The target was ribosomal RNA large subunit methyltransferase H from Veillonellaceae.

Target sequence: MKYHIITIGKIKEAYLTAGMNEFLKRMKPFAQVEITVLAEEKMPARPSPAEKMQVLEKEGAKMSAHIRDTSYIYALDVQGRLLSSECLAAQMEEKSVHGYSEFTFIIGGPFGLAESVRTRAHQCISFGRMTFTHQMMRLLLLEQLYRVNKIQRHEPYHW

Starting minibinder: SIEEFIAELEAGGESDPDSQSGKHAMEFEFILSGFVRAGDEERLAFYARLAEEAMEDFRREQRQ

The predicted pose of the binder on its target:
Amino acid sequence: MKYHIITIGKIKEAYLTAGMNEFLKRMKPFAQVEITVLAEEKMPARPSPAEKMQVLEKEGAKMSAHIRDTSYIYALDVQGRLLSSECLAAQMEEKSVHGYSEFTFIIGGPFGLAESVRTRAHQCISFGRMTFTHQMMRLLLLEQLYRVNKIQRHEPYHW
Amino acid sequence: SIEEFIAELEAGGESDPDSQSGKHAMEFEFILSGFVRAGDEERLAFYARLAEEAMEDFRREQRQ
């Protein structure tokens, strides 16, 4: 299974990097995971709603440029469709059978996600209604992908 | 105890809710509380180790 994660900003916290690296290590036998980390766009100190939207759309254009035509695209959005790990596993298996060779997950930056990106995605999804920082979302996404692989392989989830 | 640690995370996050470390403390409090309620010992242990490191960073930042 091939995954592409498109996200904004570097993670500076060692504990998040350590947690992410553990899931990447565990998935290595089952999946190829590519992470594209894009630079945050500059935001004015007190942006108007219009200025905020312009920055978001500039960020979104950069994200969209990294999307491949052969991928099925999920945008992570707290208001998106709630999916369990089991439902996600079933969806991804079905899309793979129908010709998608890669699954792309888009995580917005600290200011949110551009509407153009939401429209570009095949689905907007959520794993729960709590709003997490975009840094924490990277860790939680990798755990979800690890769970999906265990479910698809009919293996128990272990740490 | 894990309950005392979860309370410490909550207090830390509430004391500095706008900092990155404060936000992460609140997020770990939410995550760990969920695993305690579910009885998910393995995920609890994993995330508790990460949360301990986050709390150490938070305490260090508060001393500066």
């Amino acid at each position: 299974m091939k995954y592409h994660i498109i996200t904004i900003g570097k993670i500076k916290e060692a504990y998040l990097t350590a947690g992410m690296n553990e899931f990447l290590k565990r998935m290595k036998p089952f999946a190829q995971v590519e992470i594209t980390v894009l630079a945050e766009e500059k935001m004015p100190a007190r942006p108007s709603p219009a200025e905020k939207m312009q920055v978001l759309e500039k960020e979104g254009a950069k994200m969209s440029a990294h999307i491949r035509d052969t991928s099925y695209i999920y945008a992570l959005d707290v208001q998106g469709r709630l999916l369990s790990s089991e439902c996600l596993a079933a969806q991804m298996e079905e899309k793979s059978v129908h010709g998608y060779s890669e699954f792309t997950f888009i995580i917005g930056g600290p200011f949110g996600l551009a509407e153009s990106v939401r429209t570009r995605a095949h689905q907007c999804i959520s794993f729960g209604r709590m709003t997490f920082t975009h840094q924490m979302m990277r860790l939680l996404l990798l755990e979800q992908l690890y769970r999906v692989n265990k479910i698809q392989r009919h293996e128990p989830y272990h740490w | 105890s894990i309950e005392e640690f979860i309370a410490e995370l909550e207090a830390g996050g509430e004391s500095d809710p706008d900092s990155q470390s404060g936000k992460h403390a609140m997020e770990f409090e939410f995550i760990l509380s969920g695993f305690v309620r579910a009885g998910d010992e393995e995920r609890l242990a994993f995330y508790a180790r990460l949360a301990e490191e986050a709390m150490e960073d938070f305490r260090r930042e508060q001393r500066q």

All structures and binding outcomes here are predictions, with no laboratory measurement behind them.

## Mutant 1: F30N and A54S

F30N in binder helix 2 and A54S in helix 3 together gave a far poorer predicted binder, and both were dropped. Phe30 had rested against target Met130 and Phe132, and Ala54 against target Tyr15. The mutant could not be placed reliably on the target. Making two nonpolar contacts polar probably hurt, but their effects could not be separated.

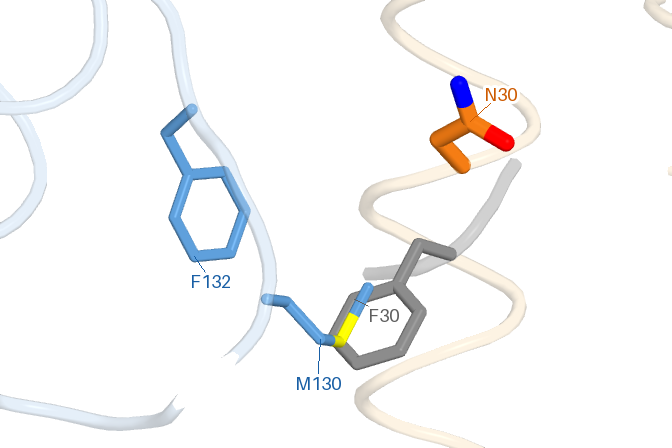
F30N, with the old side chain in gray, the new one in orange, and target Met130 and Phe132 in blue. These views use one predicted model apiece and draw its polar contacts as dashes; the text counts only contacts that most of the models share.

## Mutant 2: F46M

With F46M in helix 3, the binder ranked far worse, so Phe46 stayed. Its ring had covered target Gly19, Glu22, Phe23 and Trp159, whereas methionine yielded no dependable binding arrangement. A flat, rigid ring may fit the helix surface around a glycine better than a flexible chain does.

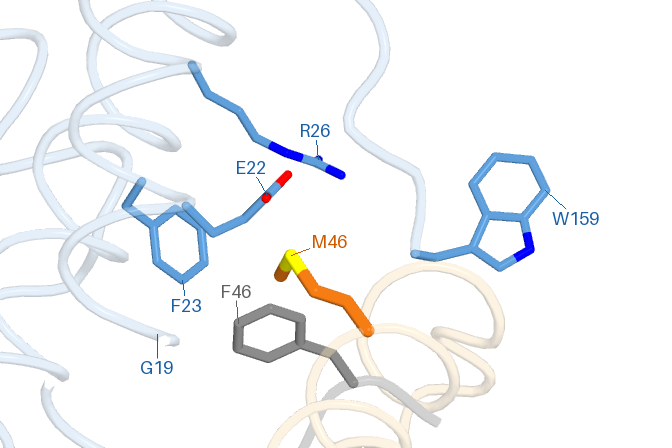
F46M beside target Gly19, Glu22, Phe23, Arg26 and Trp159.

## Mutant 3: I31L

I31L in helix 2 was expected to enhance affinity, and this mutant became the parent sequence. Ile31 had touched target Phe132; leucine kept that contact and also reached target Leu140. The two side chains are the same size, but leucine branches farther from the backbone, which likely suited this hydrophobic patch.

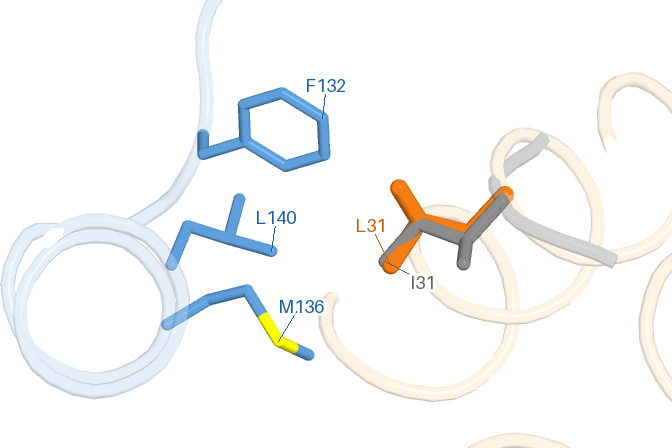
I31L with target Phe132, Met136 and Leu140.

## Mutant 4: E27R

E27R in helix 2 made binding far less likely, by the model, and was rejected. Glu27 had hydrogen-bonded to both the backbone and the side chain of target Thr133. Arginine still lay against target Met130, Phe132 and Met136, but bonded to the backbone of Thr131 instead. Binder Lys23 also lost contact with target Thr133. Replacing a hydrogen-bond acceptor with a long, positively charged donor apparently undid the hold on that threonine.

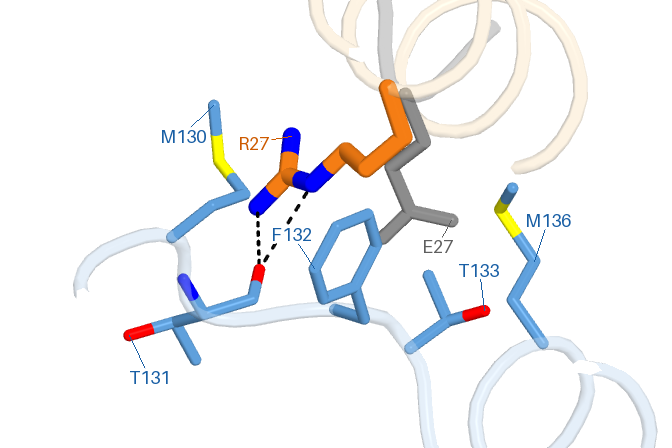
E27R among target Met130, Thr131, Phe132, Thr133 and Met136.

## Mutant 5: R43M

The helix 3 substitution R43M ranked far worse than the parent sequence and was not kept. Arg43 had leaned on target Glu143 and formed a salt bridge with it, despite the positive charge of target Arg147 nearby. No trustworthy complex emerged with methionine, suggesting that the salt bridge was worth more than any relief from repulsion.

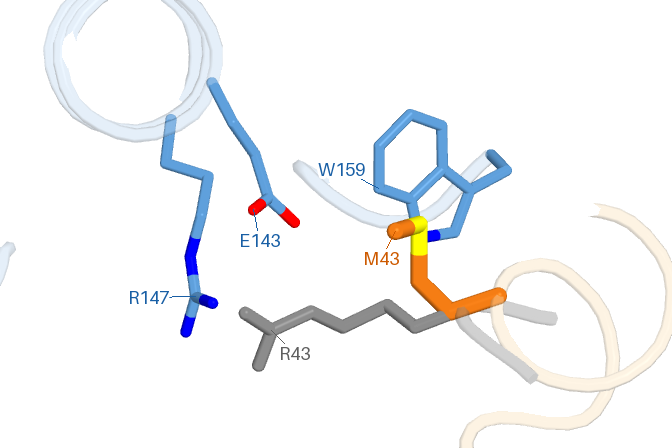
R43M laid onto the parent's pose, with target Glu143, Arg147 and Trp159.

## Mutant 6: Q20L and E53S

Combining Q20L in helix 2 with E53S in helix 3 produced a better predicted binder, which became the parent sequence. Gln20 had hydrogen-bonded to target Gln135, while leucine settled against both Thr133 and Gln135. Glu53 had lain against target Tyr15, which the shorter serine only grazed. Binder His24 also picked up contacts with target Tyr15 and Met136. Closer packing along helix 2 may explain the gain, though neither substitution was tested alone.

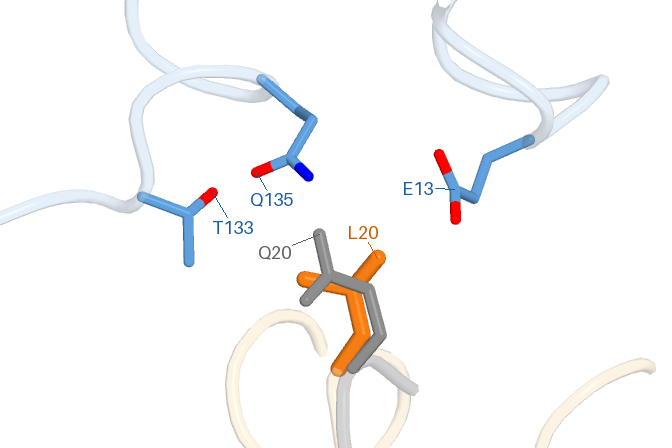
Q20L near target Glu13, Thr133 and Gln135.

## Mutant 7: L50V

L50V in helix 3 was expected to reduce affinity, and Leu50 was retained. Leucine had sat over target Gly19; valine met Tyr15 instead. Binder Leu20 and Glu42 found new contacts, but His24 no longer packed against target Glu13 and Tyr15, nor binder Glu27 against target Met136. Valine was perhaps too short to fill the space above the glycine.

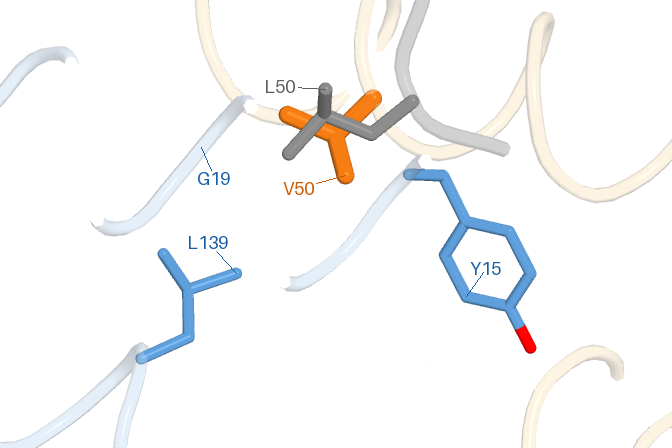
L50V with target Tyr15, Gly19 and Leu139.

## Mutant 8: F28Y

A far poorer predicted binder resulted from F28Y in helix 2, leaving the parent sequence unchanged. Both rings contacted target Tyr15 and Met136. Elsewhere, binder Leu20 lost target Thr133, and binder Glu42 gained a hydrogen bond to target His158. These shifts hardly explain so large a drop; the added hydroxyl may have been costly to bury in nonpolar surroundings.

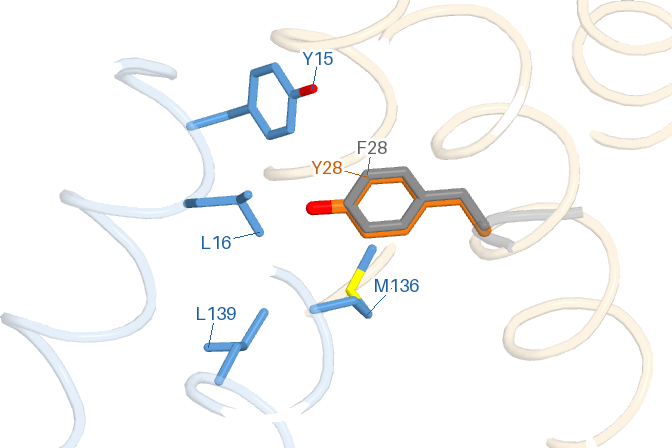
F28Y beside target Tyr15, Leu16, Met136 and Leu139.

## Mutant 9: F28L

F28L, at the same position, ranked worse and was discarded. Leucine still touched target Tyr15 and Met136, but binder His24 lost its hydrogen bond and packing with Tyr15, bonding to target Glu13 and touching Gln135 instead. Binder Leu20 traded target Thr133 for Lys12. Taken with F28Y, this suggested that the site favored a full aromatic ring without a polar tip.

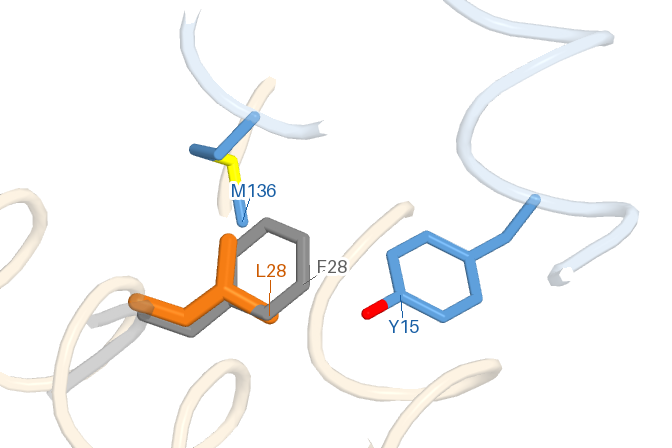
F28L with target Tyr15 and Met136.

## Mutant 10: G12A

G12A in helix 1 left predicted binding essentially unchanged and was not adopted. Neither glycine nor alanine made a consistent contact with the target, so the extra methyl group presumably had nothing to offer the interface.

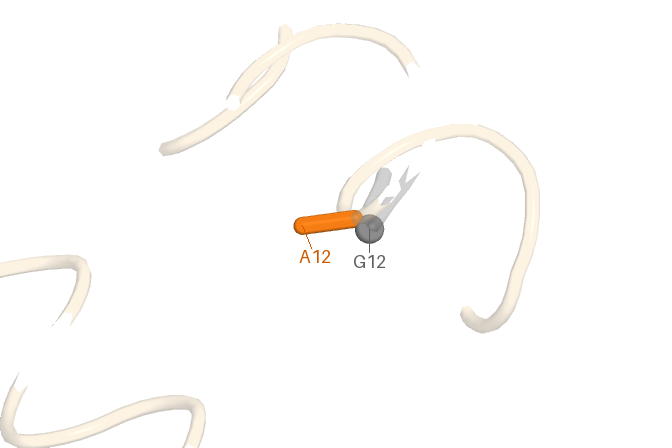
G12A, with no target residue close enough to be drawn.

## Mutant 11: K23M

By the model, K23M in helix 2 made the design less likely to bind, so Lys23 stayed. Methionine rested on target Thr133 as lysine had, while binder Leu20 shifted from target Thr133 to Glu13. The contacts gave no clear cause, although that shift or the lost positive charge could have contributed.

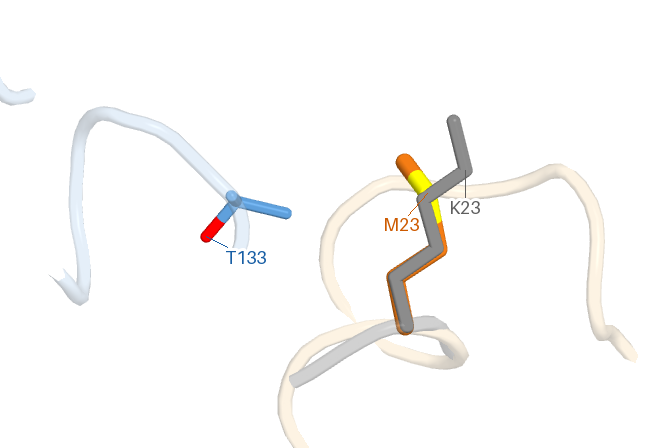
K23M next to target Thr133.

## Mutant 12: E27N and F30Y

The helix 2 pair E27N and F30Y ranked worse, and neither was carried forward. Asn27 hydrogen-bonded to the backbones of target Thr131 and Thr133 but lacked glutamate's bond to the Thr133 side chain. Tyr30 preserved phenylalanine's contacts with target Met130 and Phe132. Binder Leu20 came away from target Thr133 and Gln135, and binder His24 from target Glu13. The missing hydrogen bond was a plausible cause, but the tyrosine hydroxyl could not be ruled out.

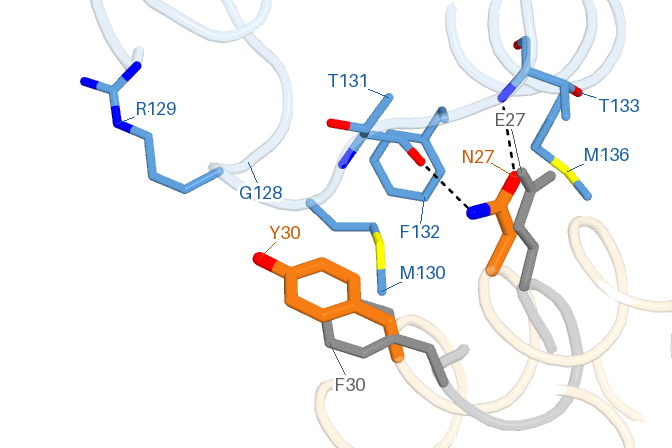
E27N and F30Y along target Gly128 through Thr133, with Met136.

## Mutant 13: D40N

D40N, in a binder loop, ranked about level with the parent sequence, which was kept. Asp40 had no lasting target contact, and asparagine only brushed target His158 and Trp159. The charge at this peripheral position seemed to matter little.

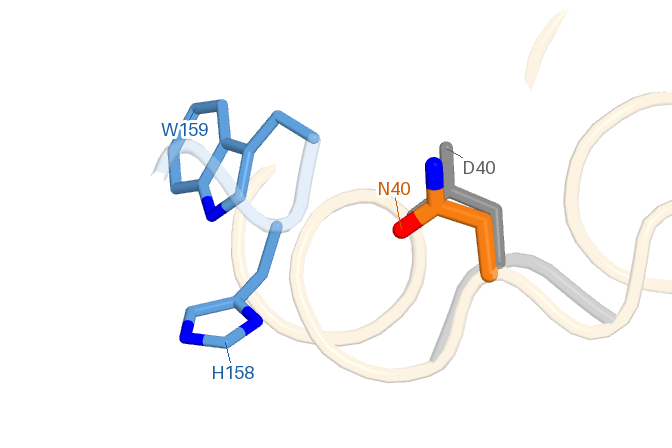
D40N near target His158 and Trp159.

## Mutant 14: E27N and L31I

Together, E27N and L31I in helix 2 were expected to reduce affinity, and both were rejected. Asn27 again bonded to the backbones of target Thr131 and Thr133 without engaging the Thr133 side chain. Ile31 kept target Phe132 but lost Leu140, and binder Phe46 lost target Gly19. Since L31I reversed an earlier gain, it probably contributed, though its share here was unknown.

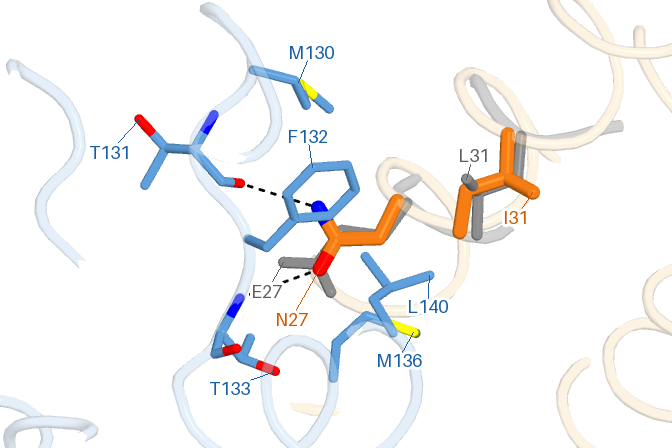
E27N and L31I with target Met130 through Thr133, Met136 and Leu140.

## Mutant 15: E27N and F35A

Pairing E27N with F35A, also in helix 2, gave a poorer predicted binder that did not replace the parent sequence. Asn27 made the same exchange of hydrogen bonds, and neither Phe35 nor Ala35 steadily touched the target. Binder Asp40 gained a salt bridge to target Arg147, and binder Glu42 gained hydrogen bonds to target His158 and Trp159. However, binder Leu20 and His24 lost packing with target Gln135 and Tyr15, respectively. Every mutant carrying Asn27 fared worse, which cast suspicion on it, but it was never tested alone.

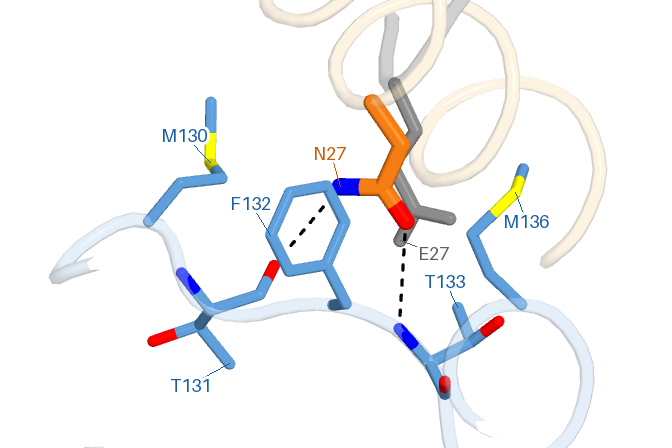
E27N beside target Met130, Thr131, Phe132, Thr133 and Met136.

## Mutant 16: R43D

R43D in helix 3 left the design far less likely to bind, by the model, and Arg43 was retained. Arginine had paired with target Glu143 and rested on Trp159; with aspartate, no reliable placement was found. A short, negative side chain could repel Glu143, and target Arg147 apparently offered no adequate alternative partner. As neutral methionine had also ranked far worse, losing the salt bridge was the likely shared cause.

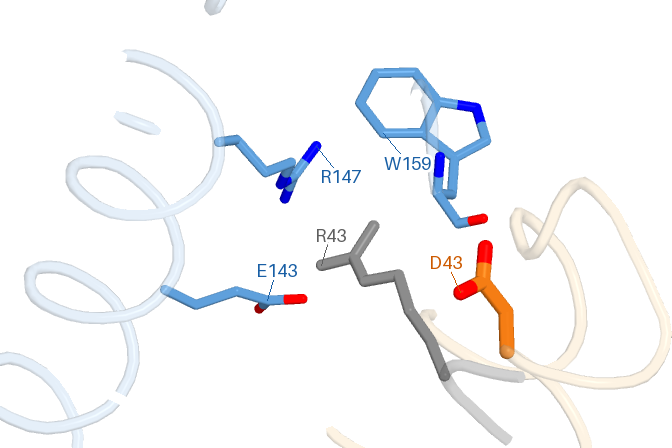
R43D laid onto the parent's pose, with target Glu143, Arg147 and Trp159.

## The final design

The best design was mutant 6, which carried Q20L, I31L and E53S. It ranked far better than the starting minibinder, and its interface was predicted with confidence.

Final sequence: SIEEFIAELEAGGESDPDSLSGKHAMEFEFLLSGFVRAGDEERLAFYARLAESAMEDFRREQRQ

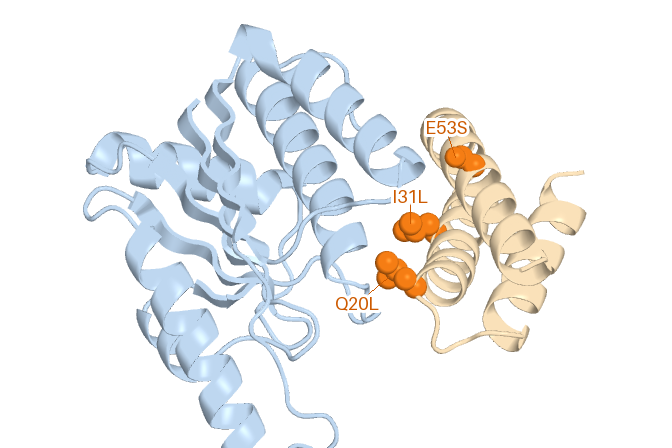
The whole final complex, with the target in pale blue, the binder in pale orange, and side chains that differ from the start as orange spheres.

## What the predictions favored

Binder helices 2 and 3 carried the interface. On helix 2, the predictions favored Glu27 as a hydrogen-bond acceptor for target Thr133, with lysine preferred to methionine at position 23. They also favored Phe28 against target Tyr15 and Met136, and Leu31 spanning target Phe132 and Leu140. Binder Leu20 was favored in combination with Ser53. Binder His24 hydrogen-bonded to target Tyr15 and Thr133, and binder Phe30 covered target Met130 and Phe132, though neither was tested individually.

On helix 3, the predictions favored a long, positive Arg43 opposite target Glu143, an aromatic Phe46 over target Gly19, Glu22 and Phe23, and a Leu50 long enough to reach that glycine. Binder Tyr47, never varied, lay against target Leu139 and Leu140 and hydrogen-bonded to Glu143.

The binder changes most strongly disfavored were reversing the charge at 27, removing or reversing it at 43, adding a hydroxyl at 28, replacing the ring at 46 with methionine, and making 30 and 54 polar together. Smaller hydrophobic side chains at 28 and 50 also lowered predicted binding.